Side-chain swaps in a minibinder against FlgD

The target is the basal-body rod modification protein FlgD from Iodobacter.

Target sequence: MIPRTTINSTTDYSSINKKVDSKASAADQQQDRFLKLLVKQLQSQDPMNPMDNAATTSQMAQISSVTGIEKLNTTMQSMMASFASAQSFQAAALIGKEVLTQGNQMKFDGTKPIDARVDLPANVSNIKVTITDKNGAVVDKITLPQQAAGAAGVVWDGKLDGDKLAAAGDYFISATGVKDGKEIALNTLTWQTASSVELAKTGVNVMLSNQKTVAFSDVKQIR

Starting binder: SNGIPFFEELYKNGDDYYRVFVFPRNPDDPDDFLLIFIKITKDGITPSRYRRRRKGDSIIISAP

All structures here, and every gain, loss or tie, are computational estimates rather than measurements.

Trial 1 puts valine in place of both Ile4 and Ile61 of the binder. Ile4, in a loop, touches target Met60 and Ala61; Ile61, on strand 5, touches target Ile95 and Leu199. The pair is inferior by the score and yields no reliable pose. Shorter side chains may pack less fully, though either swap could be responsible.

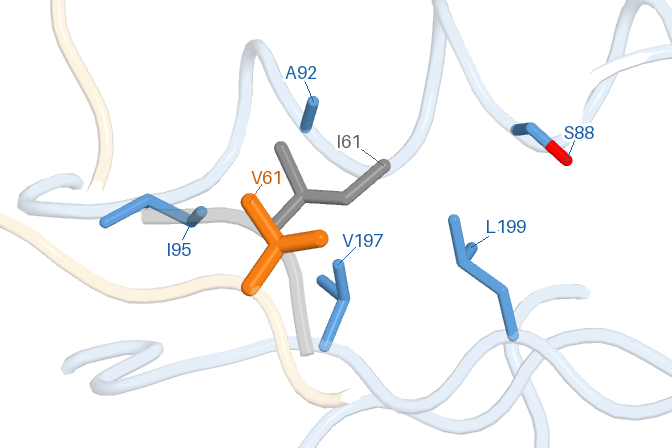
Valine in place of Ile61 near target Ile95 and Leu199, with the old side chain gray, the new orange and target residues blue. Here and below, any dashes link polar atoms that lie close in one sampled model; the description keeps to bonds found in a majority of the models.

Trial 2 tries isoleucine in place of Phe37, which lies against target Phe89 and Ala92, and phenylalanine in place of Ile59, which pairs its backbone with target Leu199. The calculation favors this variant, making it the parent sequence, the base for further swaps. Ile37 retains the Phe89 contact, while Phe59 keeps the pairing and reaches target Phe83. Added aromatic packing may help, but neither swap is isolated.

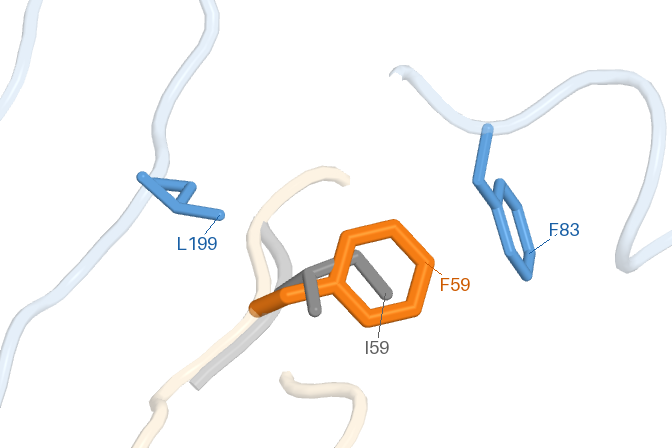
Phenylalanine in place of Ile59, with target Phe83 and Leu199.

Trial 3 has tryptophan in place of Tyr17, a neighbor of target Met48, and lysine in place of Phe59, beside target Phe83 and Leu199. This is expected to reduce affinity sharply, and no credible complex emerges. A charge amid hydrophobic residues is a plausible cause, as is tryptophan's bulk.

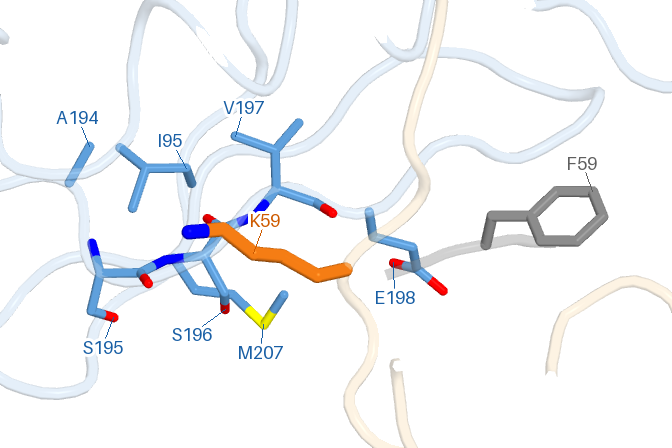
Lysine in place of Phe59, overlaid on the earlier pose, with target Val197 and Glu198.

Trial 4 combines valine in place of Arg19, which grazes target Leu42, Asn49 and Pro50, with threonine in place of Ser58, which hydrogen-bonds to target Glu198. The calculation disfavors the pair and leaves its placement uncertain. Threonine's methyl might crowd that bond, although valine could also contribute.

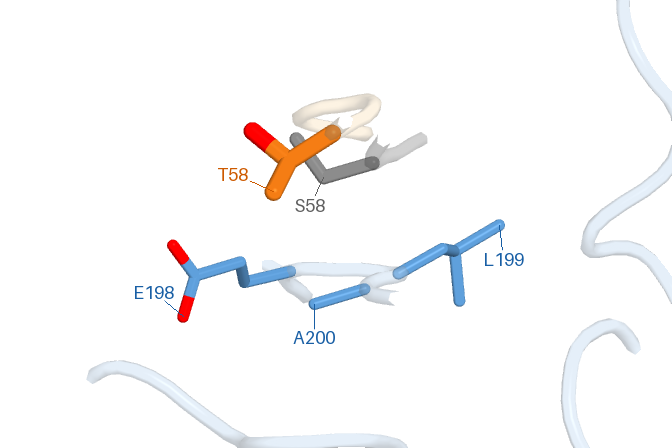
Threonine in place of Ser58, with target Glu198, Leu199 and Ala200.

Trial 5 puts glutamate in place of binder Pro47, which rests on target Leu35 and Val39, and leucine in place of Ile61, now against target Ala91, Ala92 and Leu199. The score is essentially unchanged, so the parent sequence stays. In a shifted pose, Glu47 only brushes Leu35, while Leu61 meets target Phe83, Ala92, Val197 and Leu199. A similarly sized hydrophobe seems acceptable at 61.

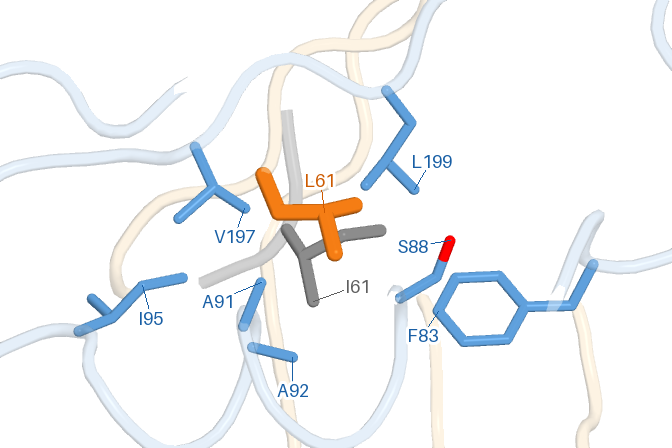
Leucine in place of Ile61, with target Phe83, Ala92, Val197 and Leu199.

Trial 6 tests histidine in place of Tyr50, a strand 4 residue that touches target Ala92 and Ile95 and hydrogen-bonds to the Ala92 backbone. The swap is strongly disfavored, with no dependable pose. Histidine is probably too short and polar to reproduce both the bond and the packing.

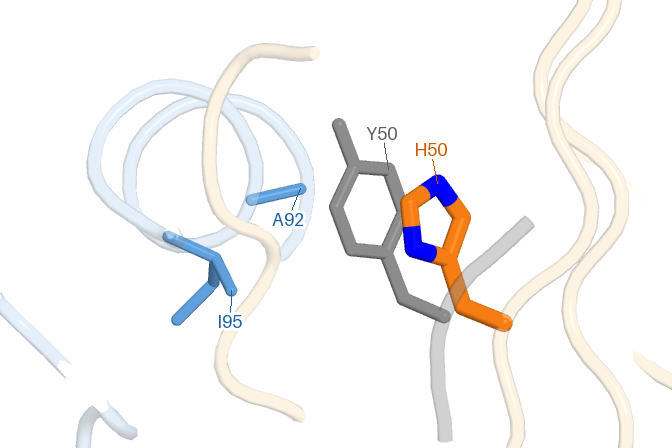
Histidine in place of Tyr50, overlaid on the earlier pose, with target Ala92 and Ile95.

Trial 7 uses leucine in place of Phe6, which contacts target Thr56 and Met60, and glycine in place of binder Pro47, over target Leu35 and Val39. Superior by the score, this becomes the parent sequence. The binder shifts: Leu6 makes a backbone hydrogen bond to target Gln77, Gly47 touches little, and Ile61 regains target Ile95. The benefit may come from this resettling as a whole.

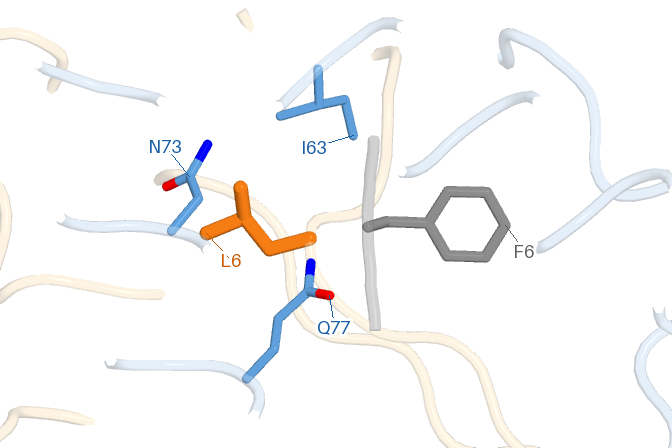
Leucine in place of Phe6 near target Asn73 and Gln77, with the old binder overlaid on the new pose.

Trial 9's neighbor position is not involved in trial 8, which puts lysine in place of Leu10, only lightly touching target Ile7, and glutamine in place of Ile61, against target Ile95 and Leu199. A large reduction in affinity is expected, and the binder finds no convincing position. Burying a polar amide at 61 seems the likelier problem, though the swaps are not separated.

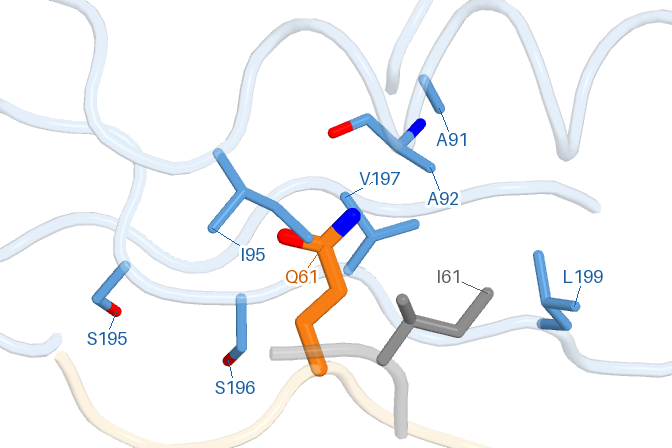
Glutamine in place of Ile61, overlaid on the earlier pose, with target Ile95 and Leu199.

Trial 9 takes histidine in place of Arg49, salt-bridged to target Asp28 and Asp32, and leucine in place of Phe59, which touches target Met79, Phe83 and Leu199. The result is inferior by the score. His49 still meets Asp32 but forms neither bridge, and Leu59 loses Phe83. Either loss could explain the decline.

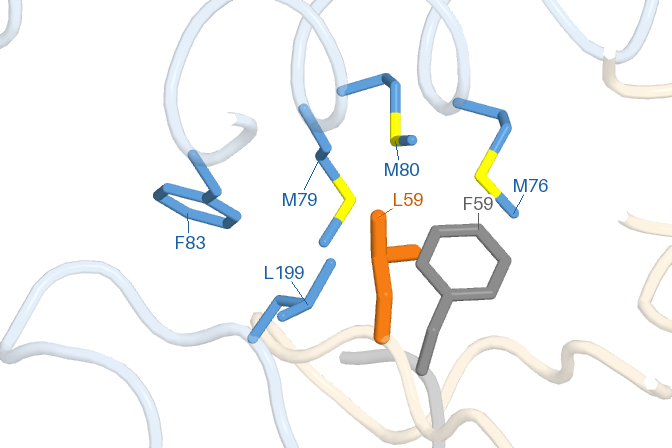
Leucine in place of Phe59, with target Met79, Phe83 and Leu199.

Trial 10 puts tryptophan in place of Tyr50, the partner of target Ala92 and Ile95. The calculation disfavors it. Trp50 touches both in a shifted pose but lacks the hydrogen bond to the Ala92 backbone. Together with the histidine result, this suggests that tyrosine's ring and hydroxyl both matter.

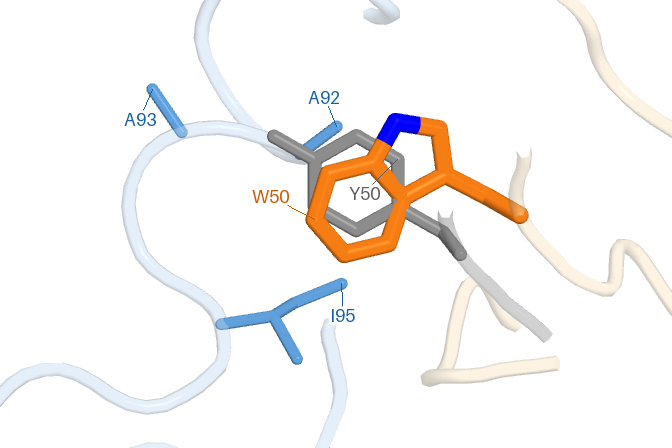
Tryptophan in place of Tyr50, with target Ala92, Ala93 and Ile95.

Trial 11 tries glutamate in place of Ile4, now beside target Asp12, Gln59 and Ile63. Predicted affinity holds about level, and the swap is not kept. The pose differs and Glu4 has no lasting partner, so this loop's packing appears dispensable.

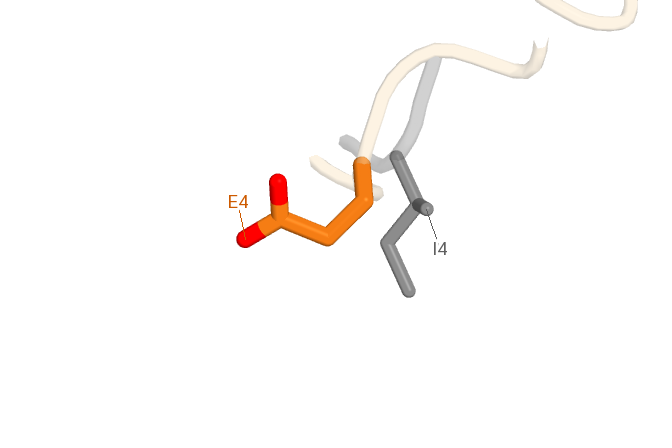
Glutamate in place of Ile4, with the old binder overlaid on the new pose.

Trial 12 tests leucine in place of Ser58, which sits against target Ala200 and hydrogen-bonds to target Glu198. It is far inferior by the score, without a trustworthy pose. Leucine cannot make serine's side-chain bond and may not fit; crowding would also agree with the threonine variant.

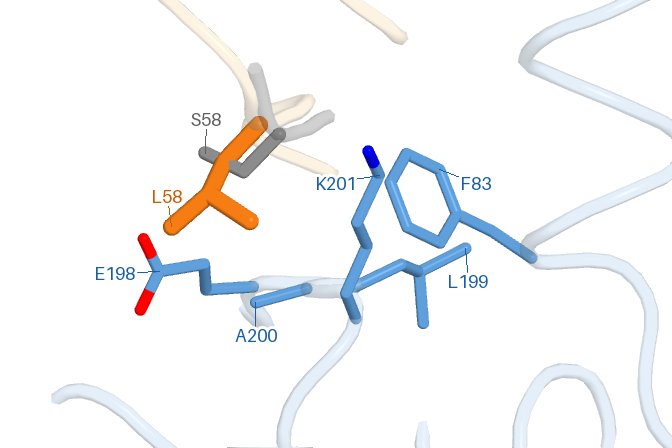
Leucine in place of Ser58, overlaid on the earlier pose, with target Glu198 and Ala200.

Trial 13 pairs alanine in place of Glu9, which skims target Ile7, with valine in place of Ile40, which contacts target Pro47. This is expected to reduce affinity. The pose shifts, and neither new residue holds a contact. Valine may be too short to reach the proline, but its share is uncertain.

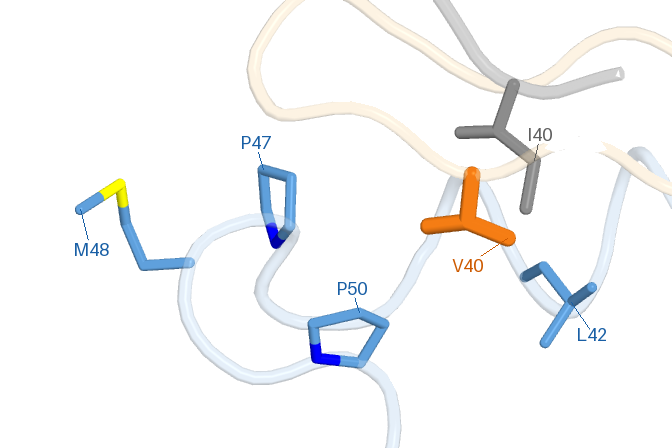
Valine in place of Ile40, with target Leu42, Pro47, Met48 and Pro50.

Trial 14 puts leucine in place of Arg52, on strand 4 at the fringe of target Met80 and Leu199. It is expected to enhance affinity greatly and joins the parent sequence. Leu52 itself only grazes Met80, but the binder shifts, bringing its Leu6 onto target Met76 and its Tyr11 onto target Ser85 and Ala86 while shedding other contacts. Removing a charge beside a hydrophobic surface may help; the contacts alone do not explain so large a gain.

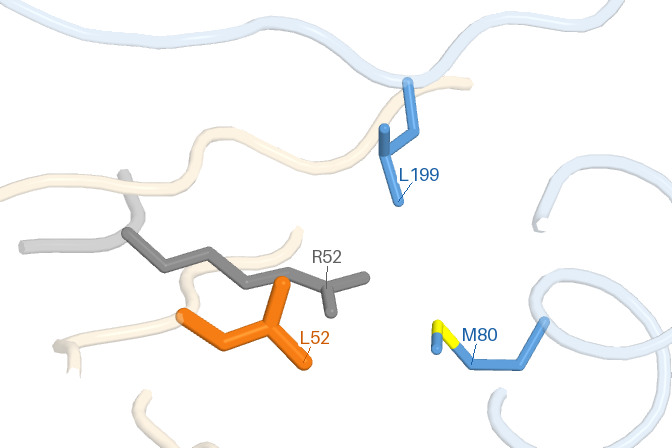
Leucine in place of Arg52, with target Met80 and Leu199.

Trial 15 has phenylalanine in place of Lys12, just within reach of target Ala86, and arginine in place of Ile60, which lies over target Glu198 and Met207. The calculation has no clear preference, so neither is kept. Phe12 stays peripheral, and Arg60 meets target Ser196 and Met207. Binder Ser58 loses its hydrogen bond while Phe59 regains target Phe83, perhaps an even trade.

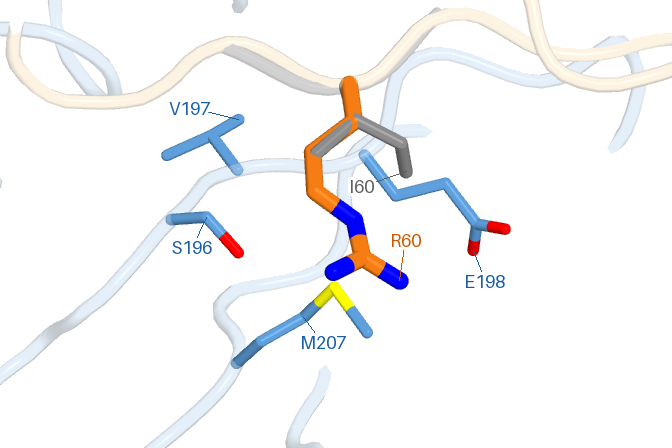
Arginine in place of Ile60, with target Ser196, Glu198 and Met207.

Trial 16 uses aspartate in place of Arg19 and isoleucine in place of Gly47, which have only glancing contact with target Leu35 and Leu42, respectively. The score hardly moves, and the parent sequence stands. Neither new side chain engages the target steadily, which probably explains the tolerance.

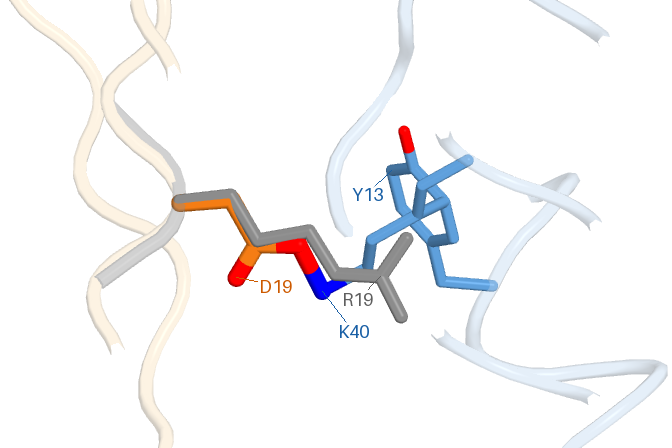
Aspartate in place of Arg19, with target Tyr13 and Lys40 and the old binder overlaid on the new pose.

Trial 17 puts phenylalanine in place of Tyr18 and alanine in place of Val20. Both positions, on strand 2, touch target Phe89, and Tyr18 also meets target Gln90. The variant roughly ties by the score and is not adopted. Those contacts persist and Phe18 adds target Ala86, suggesting that the hydroxyl and valine's bulk are expendable.

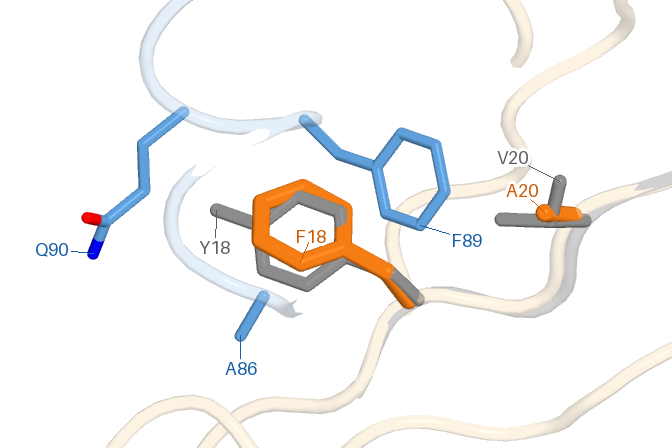
Phenylalanine in place of Tyr18 and alanine in place of Val20 near target Ala86, Phe89 and Gln90, with the old binder overlaid on the new pose.

The best design overall comes from trial 14 and carries the swapped-in Leu6, Ile37, Gly47, Leu52 and Phe59. It is far superior to the start by the score, with a confidently predicted interface.

Final binder: SNGIPLFEELYKNGDDYYRVFVFPRNPDDPDDFLLIIIKITKDGITGSRYRLRRKGDSFIISAP

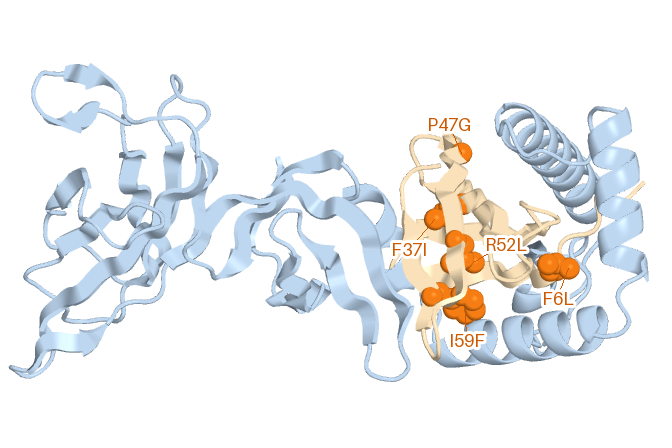
The final complex, with the target pale blue, the binder pale orange and side chains that differ from the start as orange spheres.

The predictions favor a binder whose strand 5 pairs with the target backbone at Val197 and Leu199. Along it they prefer a small serine at 58 beside target Glu198, phenylalanine at 59 against target Met76, Met79 and Met80, and isoleucine or leucine at 61, although the evidence for 59 and 61 comes from paired swaps. Single swaps support tyrosine at 50, bonded to target Ala92, and leucine over arginine at 52. In the model, binder Tyr11, Tyr18, Val20 and Ile37 also give target Phe89 a hydrophobic cover.

Binder positions 4, 12, 19, 47 and 60 each tolerate a change of charge in at least one variant. The calculations argue against replacing Tyr50 or enlarging Ser58 and, less certainly, against polar or smaller side chains at 59 and 61 or a shorter one at 40.